Antibody Fv designs against an Lrp/AsnC ligand binding domain

The starting design is an antibody Fv with no reliably predicted position on its target, an Lrp/AsnC ligand binding domain-containing protein from Actinomycetota. All structures and outcomes here are computed, not measured, and real binding may differ.

Target: MVQAYILIQTEVGKAAAVAAEIAGSPGVLSAEDVTGPYDVIVRAEAENVDQLGKMVTSRIQETEGITRTLTCPVVHL

Starting design: VH: EVKLVESGGGLVKLGGSLKLSCAASGFSVSNYIMSWVRQTPEKRLELVAAISGRDGRTYYPDTVKGLFTISRDNAKNTLYLQMSRLKSEDTALYYCTRSSLDDDYPVALKYWGQGTSVTVSS VL: DIVLTQSTSSLSASLGDRVTITCRASQDISGYLSWYQQRPDGTVKLLIYYADILRSGVPSRFSGSGSGTDYSLTITNLEQEDIATYFCQQSYEGPRITFGGGTKLEIK

Predicted structure:
């Protein structure tokens, strides 16, 4: 299993709706609207890096109102 | 609801100029990659211009570079394609498209307008 | 440029059939391939992206597969509304996207 934080920018006024829609997706551990340079932070997990990339593409990027994403895989040292 | 409506097509003489418009609703054009794709009479699809949402960087294939200019008016939420020195091979149906994100990759064209027809005659 | 070849330009099938439309790339495109449906009225819709990911709202009778240079779109239980031309598109080279020549599907 791999974990990641996905940093999301949304259209103005869409952060709460985007967070709510994403929170129900398989593999999403949490989705919260936030302040700062990003509007939603998602914590997610997948079997491997390839599946993480597919999940971001299919589940997160398909949500209307999202404008940009940045995927930050968790490093376990 | 996302909607894209093209206009400004028509009949134009060789060497002429034409400006196409794409009125967008349901999203801000400044937030997404917007593109123009044309379909030739032979039914081939070709990207002719793209503009990134936030930084406004443009891309043109070599076939139209220096001849076509993509631009937008954020206040009117409208995308434009300025075409110059038109040739017969520019005869096509021109579609306005929007990507899923203001991201570089992969470029999938999530929304398409109905197209506006351009005919270049001698 | 990456050339996409759809070897079949026209295809006829009966309602309820299963059809497969192929797309071959001139080089490995690592799954960066999308499928579009163009209806006779000119309406274009994205069906599948990243080779095998079905866009939300597209019927599950559509599926995509392939890797490397060889890709396909499969439609099962063919319905009247599936009369359309189907195009593949690569985005392996980022903004330098190219399209296949299209496959026109007709219902007998």
């Amino acid at each position: 299993m791999v974990q990641a934080y996905i940093l999301i920018q949304t259209e103005v006024g869409k952060a709460a709706a985007v967070a709510a829609e994403i929170a129900g997706s398989p593999g999403v551990l949490s989705a919260e609207d936030v302040t700062g340079p990003y509007d939603v932070i998602v914590r997610a997990e997948a079997e491997n890096v390839d599946q993480l990339g597919k999940m971001v593409t299919s589940r997160i990027q398909e949500t209307e109102g999202i404008t940009r994403t940045l995927t930050c895989p968790v490093v376990h040292l | 609801e996302v909607k894209l409506v093209e206009s400004g097509g028509g009949l134009v003489k060789l060497g002429g100029s034409l400006k196409l418009s794409c009125a967008a609703s349901g999203f801000s054009v400044s937030n997404y990659i917007m593109s123009w794709v044309r379909q030739t009479p032979e039914k081939r699809l070709e990207l002719v211009a793209a503009i990134s949402g936030r930084d406004g960087r443009t891309y043109y294939p070599d076939t139209v570079k220096g001849l076509f200019t993509i631009s937008r008016d954020n206040a009117k939420n409208t995308l434009y394609l300025q075409m110059s020195r038109l040739k017969s091979e520019d005869t096509a149906l021109y579609y306005c498209t929007r990507s899923s994100l203001d991201d570089d990759y992969p470029v999938a064209l999530k929304y398409w307008g109905q197209g506006t027809s351009v005919t270049v005659s001698s | 440029d990456i050339v996409l070849t759809q070897s079949t330009s026209s295809l006829s099938a009966s309602l309820g059939d299963r059809v497969t439309i192929t797309c071959r790339a001139s080089q490995d495109i690592s799954g960066y391939l999308s499928w579009y449906q163009q209806r006779p009225d000119g309406t274009v819709k994205l069906l599948i992206y990243y080779a095998d990911i079905l866009r939300s709202g597209v019927p599950s009778r559509f599926s995509g597969s392939g890797s490397g240079t060889d890709y396909s779109l499969t439609i099962t239980n063919l319905e009247q509304e599936d009369i359309a031309t189907y195009f593949c598109q690569q985005s392996y080279e980022g903004p330098r996207i190219t399209f296949g020549g299209g496959t026109k599907l007709e219902i007998k």

Binder residues are marked VH or VL and numbered sequentially along each chain; unmarked residues belong to the target. Each design is built on and compared with the reference, the best design so far.

Design 1. Threonine in place of VH Ser100, tyrosine in place of VH Asp103, isoleucine in place of VL Tyr49 and serine in place of VL Tyr50 are together computed to be unfavorable. The swaps span CDR-H3, the VL framework and CDR-L2. Neither version docks convincingly, so contacts cannot explain the result.

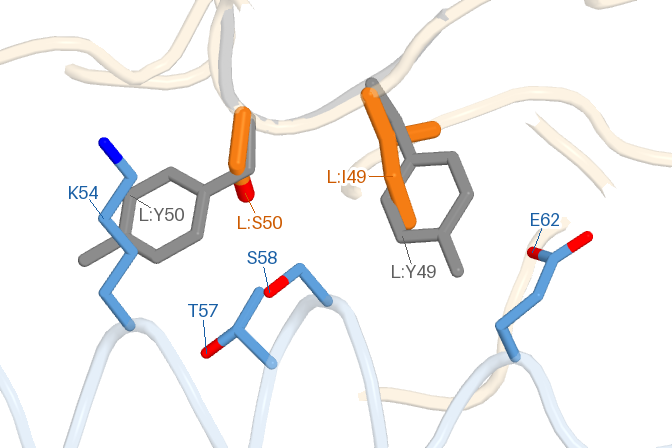
VL Tyr49 to isoleucine and VL Tyr50 to serine near Thr57 and Glu62, with the old binder laid onto the new pose, old side chains gray, new ones orange and target residues blue. Only one of the repeated predictions is pictured each time, with dashes for its possible hydrogen bonds; a bond that most other predictions lack is treated as absent in the text.

Design 2. This design puts glutamine in place of VH Ser100, lysine in place of VH Leu101, tryptophan in place of VH Asp102 and arginine in place of VL Ile53, a set predicted to be harmful. With more positive charge and bulk in CDR-H3 and CDR-L2, the placement remains too uncertain to interpret.

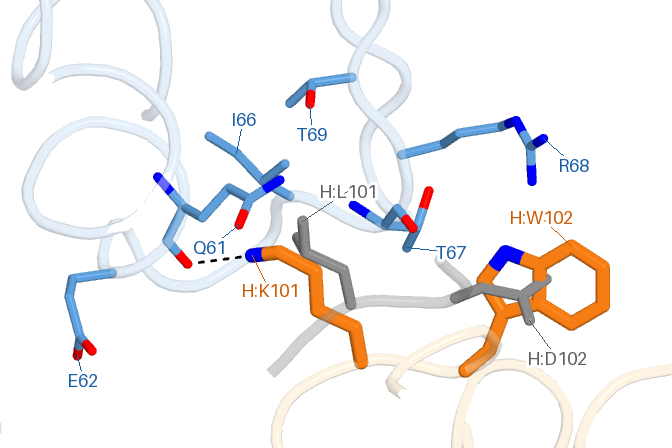
VH Leu101 to lysine and VH Asp102 to tryptophan near Gln61, Glu62 and Ile66 through Thr69.

Design 3. Glutamate in place of VH Asp55, with lysine in place of VH Ser100, is predicted to be helpful. A credible pose appears, in which VH Lys100 of CDR-H3 hydrogen-bonds to Gln61 on a target helix. VH Glu55 in CDR-H2 makes no lasting contact, suggesting that the long lysine matters more, though neither swap is tested alone. This becomes the reference.

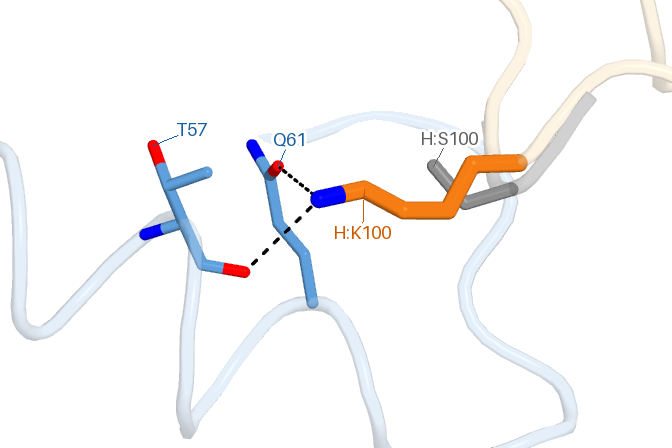
VH Ser100 to lysine near Thr57 and Gln61.

Design 4. Tryptophan in place of VH Tyr32 and leucine in place of VL Ser56 are computed to be strongly unfavorable. The CDR-H1 tyrosine lies against Glu11 and Thr67 and hydrogen-bonds to Glu11 and the Ile66 backbone, while the serine only grazes Glu62. After the swaps, the pose becomes uncertain. Tryptophan, larger and lacking a hydroxyl, may fit this polar site poorly.

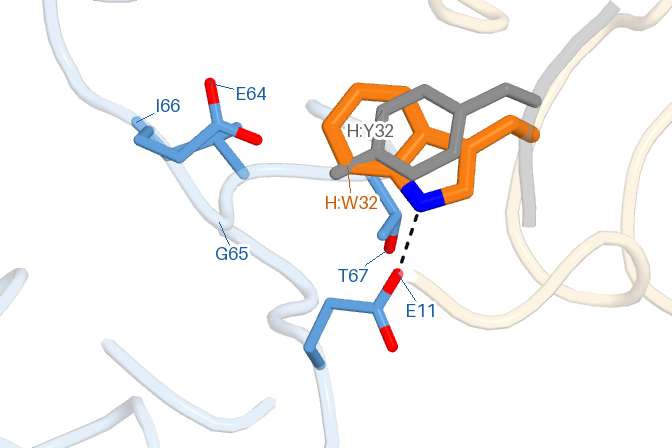
VH Tyr32 to tryptophan near Glu11, Ile66 and Thr67.

Design 5. In CDR-H3, glycine in place of VH Ala108 and proline in place of VH Tyr111 are computed to be strongly favorable. The alanine has no steady partner, whereas the glycine backbone hydrogen-bonds to Gln61. Proline gives up the tyrosine's bond to Glu64. VH Lys100 trades its Gln61 bond for the backbones of Ile60 and Thr63, so altered loop flexibility may help seat it. Both swaps enter the reference.

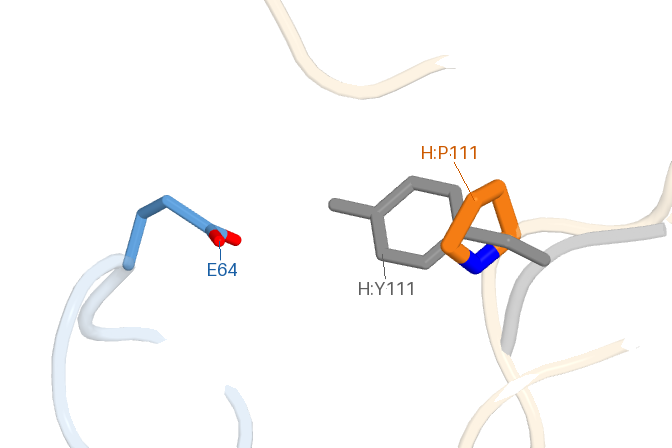
VH Tyr111 to proline near Glu64.

Design 6. Aspartate in place of VH Ser28, lysine in place of VL Tyr49, tryptophan in place of VL Tyr50 and threonine in place of VL Ser56 are predicted to be very harmful. The aspartate replaces a side-chain hydrogen bond to Glu11 with a nearby like charge. VL Lys49 forms a salt bridge with Glu62 but covers less of the helix than tyrosine, and the other VL swaps lose backbone bonds to Lys54 and Glu62. Repulsion and poorer packing may both contribute.

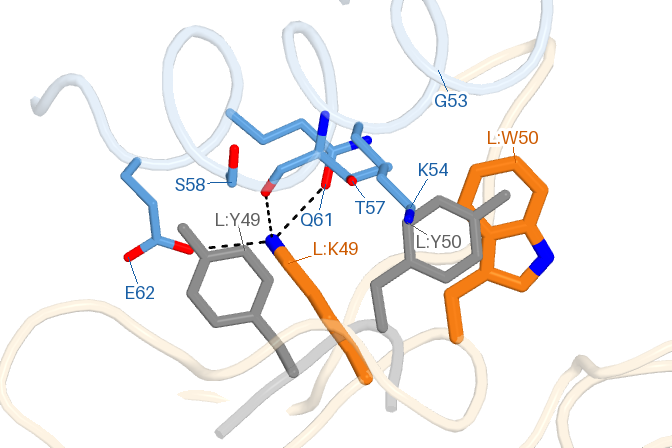
VL Tyr49 to lysine and VL Tyr50 to tryptophan near Lys54, Thr57, Gln61 and Glu62.

Design 7. Pairing leucine in place of VH Ile33 with aspartate in place of VL Tyr92 is computed to be highly unfavorable. Neither position, in CDR-H1 and CDR-L3 respectively, holds a target contact before or after. VH Tyr32 leaves Thr67 and VH Arg54 settles against Arg68, but these changes hardly explain so large a setback.

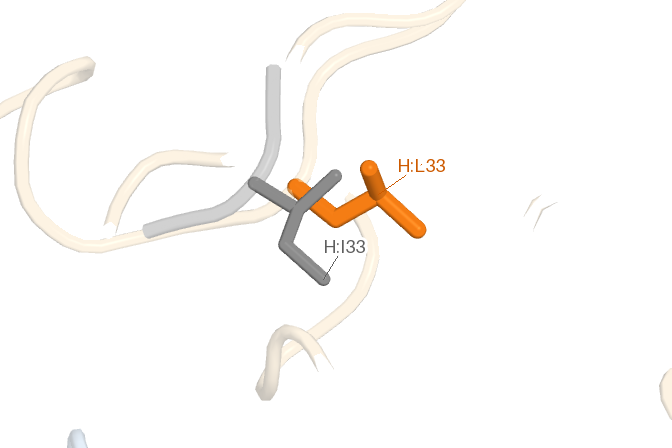
VH Ile33 to leucine, with no target residue close enough to draw.

Design 8. Aspartate in place of VH Asn31 and isoleucine in place of VH Pro106 are predicted to be very harmful. The CDR-H1 asparagine hydrogen-bonds to Glu11. Aspartate instead bonds to the Val12 backbone and brings its negative charge close to Glu11, which also loses its bonds to VH Ser28. Isoleucine gives up only a faint touch on Thr57. Repulsion in this pose may outweigh a new salt bridge between VH Arg54 and Asp39.

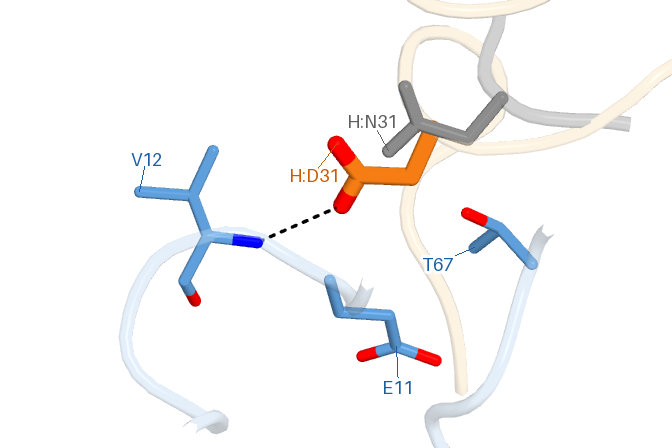
VH Asn31 to aspartate near Glu11, Val12 and Thr67.

Design 9. Aspartate in place of VH Asn31, now with arginine in place of VH Lys110, is computed to be unfavorable. The aspartate still rests on Thr67, but neither it nor VH Ser28 bonds to Glu11. CDR-H3 gains salt bridges, from VH Arg110 to Glu64, which the lysine only brushes, and from VH Asp103 to Arg68. These apparently do not make up for the losses.

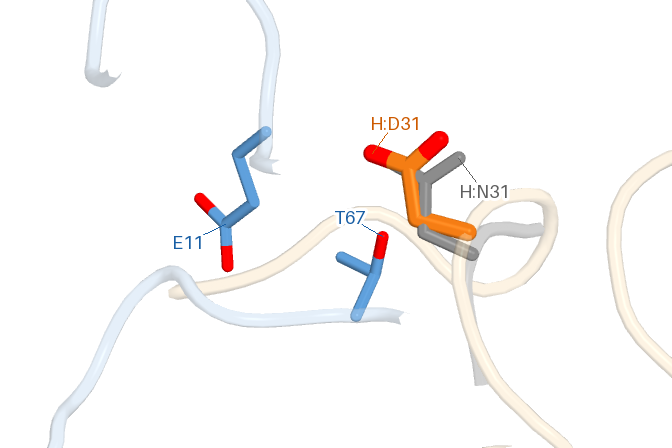
VH Asn31 to aspartate near Glu11 and Thr67.

Design 10. With glycine in place of VH Arg98 and lysine in place of VL Arg55, the change is predicted to be severely harmful. Glycine removes a salt bridge to Glu64 at the base of CDR-H3, and VH Tyr32 loses hold of Glu11. The lysine turns a marginal contact with Glu62 into a salt bridge, seemingly too little compensation. VH Arg98 may also support the loop's shape.

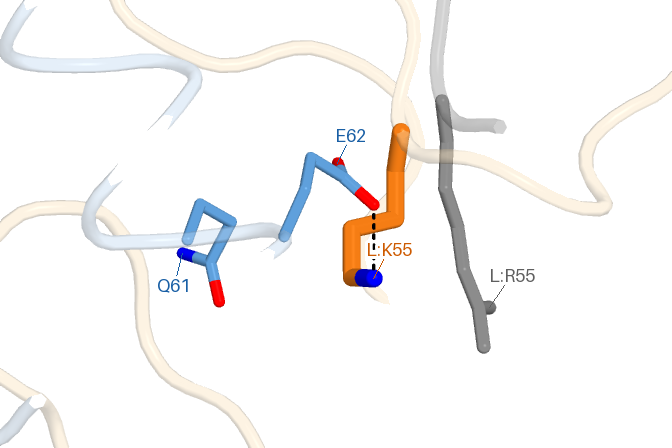
VL Arg55 to lysine near Gln61 and Glu62.

Design 11. Tyrosine in place of VH Leu101 and alanine in place of VH Asp102 are computed to be strongly unfavorable. Tyrosine keeps the leucine's contacts with Thr67 and Arg68 and extends backbone pairing to Thr69. Alanine loses the aspartate's hydrogen bond to Thr69 and most of its contact with Ile60, while VH Tyr105 and VH Val107 come away from Val56 and Ile60. The lost hydrophobic packing may outweigh the added pairing.

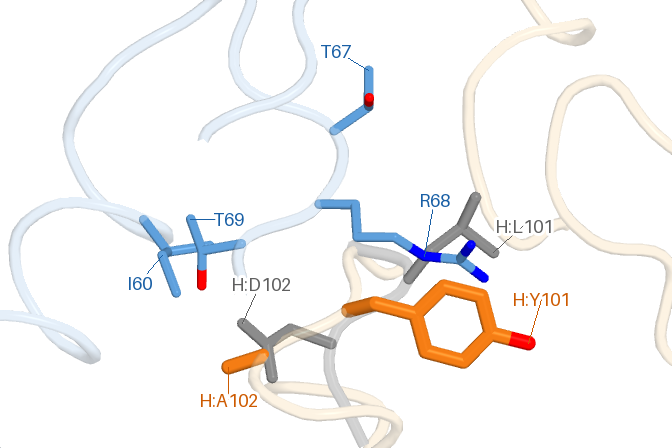
VH Leu101 to tyrosine and VH Asp102 to alanine near Ile60 and Thr67 through Thr69.

Design 12. Aspartate in place of VH Asn31, leucine in place of VH Ile33, threonine in place of VH Ser52 and histidine in place of VH Tyr105 are together predicted to be helpful. The pose shifts, and the tyrosine's helix packing and bond to Thr71 disappear. Of the new residues, only the aspartate steadily engages the target, trading the Glu11 hydrogen bond for bonds to the Val12 backbone and, through its own backbone, to Thr67. VH Arg54 reaches Gln9 and the backbones of Thr10 and Pro37. Given designs 7 to 9, the value of the CDR-H1 swaps seems to depend on context. All four swaps enter the reference.

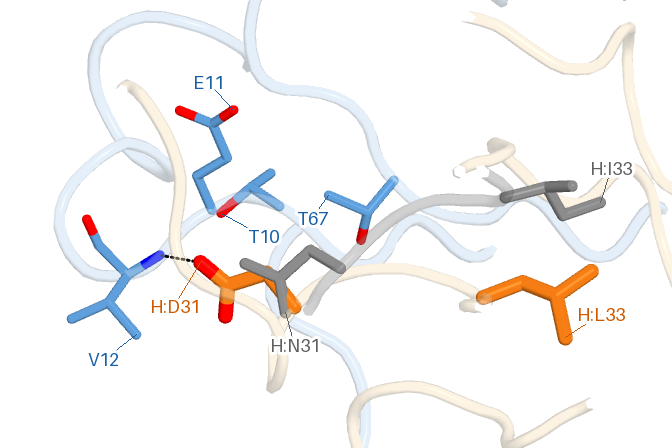
VH Asn31 to aspartate and VH Ile33 to leucine near Thr10, Glu11, Val12 and Thr67.

Design 13. Methionine in place of VH Asp31 and asparagine in place of VL Tyr49 are predicted to be harmless, with no real gain either. Methionine lies against Glu11 and Val12 and keeps the backbone bond to Thr67, though not the bond to Val12. The shorter asparagine loses the tyrosine's bond to Glu62, perhaps offset by a new salt bridge there from VL Arg55. The reference stays as it is.

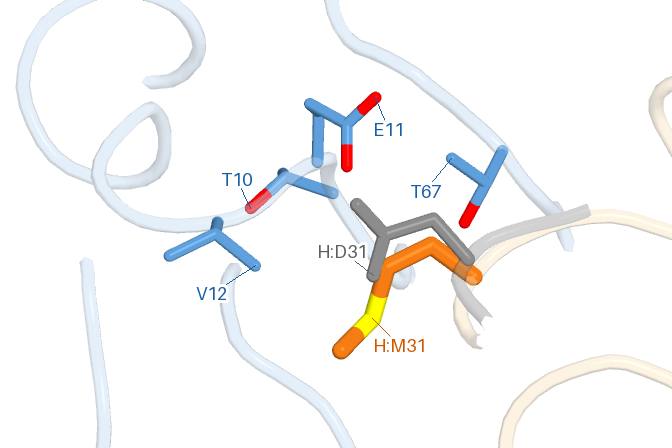
VH Asp31 to methionine near Thr10, Glu11, Val12 and Thr67.

Design 14. Histidine in place of VH Tyr32, alongside glutamate in place of VH Asp103, is computed to be highly unfavorable. Histidine still hydrogen-bonds to Glu11 but no longer lies against it. Glutamate keeps the backbone pairing with Thr69 and adds a backbone bond to Arg68, but loses the bond to the Thr71 backbone. Bonds to Gln9, Ile66 and Thr67 also go, suggesting that side-chain size here affects the wider fit.

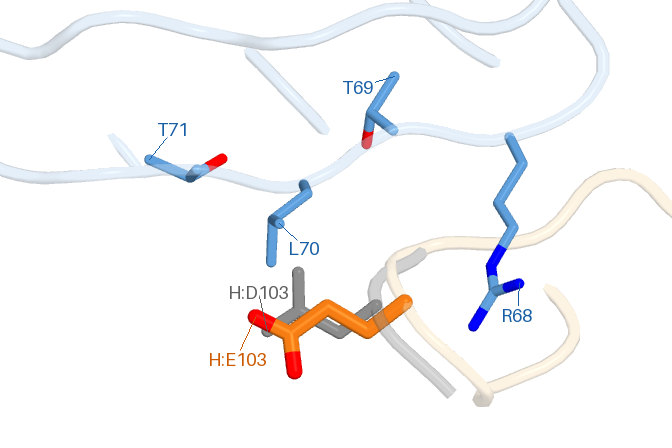
VH Asp103 to glutamate near Arg68 through Thr71.

Design 15. Histidine in place of VH Asp31, phenylalanine in place of VH Lys100, threonine in place of VH Asp103 and aspartate in place of VH Pro106 are predicted to be very harmful. No dependable pose remains. In the reference, all but the proline contact the target, with the lysine bonding to the backbones of Gln61, Thr63 and Ile66. A phenylalanine side chain cannot donate such bonds, a plausible cause, though not an isolated one.

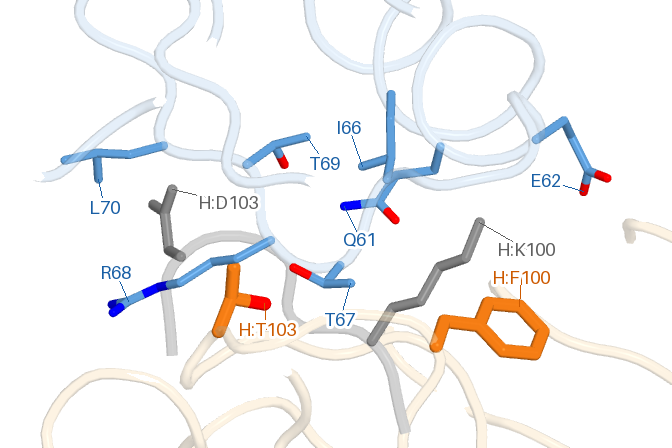
VH Lys100 to phenylalanine and VH Asp103 to threonine, laid onto the reference pose near Gln61 and Ile66 through Leu70.

The best overall is design 12, which carries the swaps of designs 3, 5 and 12 and leaves VL unchanged. It is computed to be far more favorable than the start, with a confidently predicted interface.

Final design: VH: EVKLVESGGGLVKLGGSLKLSCAASGFSVSDYLMSWVRQTPEKRLELVAAITGREGRTYYPDTVKGLFTISRDNAKNTLYLQMSRLKSEDTALYYCTRSKLDDDHPVGLKPWGQGTSVTVSS VL: DIVLTQSTSSLSASLGDRVTITCRASQDISGYLSWYQQRPDGTVKLLIYYADILRSGVPSRFSGSGSGTDYSLTITNLEQEDIATYFCQQSYEGPRITFGGGTKLEIK

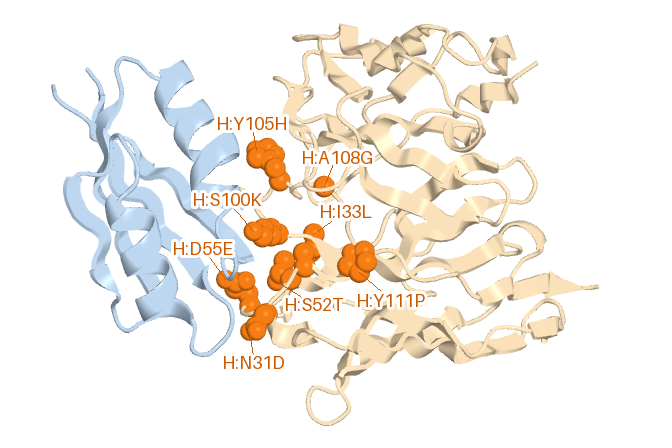
The whole final complex, with the target pale blue, the binder pale orange and side chains that differ from the start as orange spheres.

The predictions favor a CDR-H3 that pairs with the target's strand, through the backbones of VH Leu101 and VH Asp103 at Thr67 and Thr69. They favor a long hydrogen-bond donor at VH position 100, where lysine suits the backbone carbonyls near the helix end, and a short aspartate at VH position 103 to meet Thr71. Complementary charges flank this core: VH Arg54 meets Asp39, while VH Glu55 and VH Asp104 meet Arg68. VH Tyr32 offers a ring and a hydroxyl to Glu11, and VL Tyr50 and VL Ile53 cover Thr57. VH position 31 and VL position 49 appear more tolerant in the final pose.

The predictions disfavor designs that replace VH Tyr32, VH Arg98 or VH Lys100, lengthen VH Asp103, or crowd Glu11 with negative charge, and an added salt bridge does not reliably offset such changes. Because every design combines swaps, these preferences for single positions remain inferences.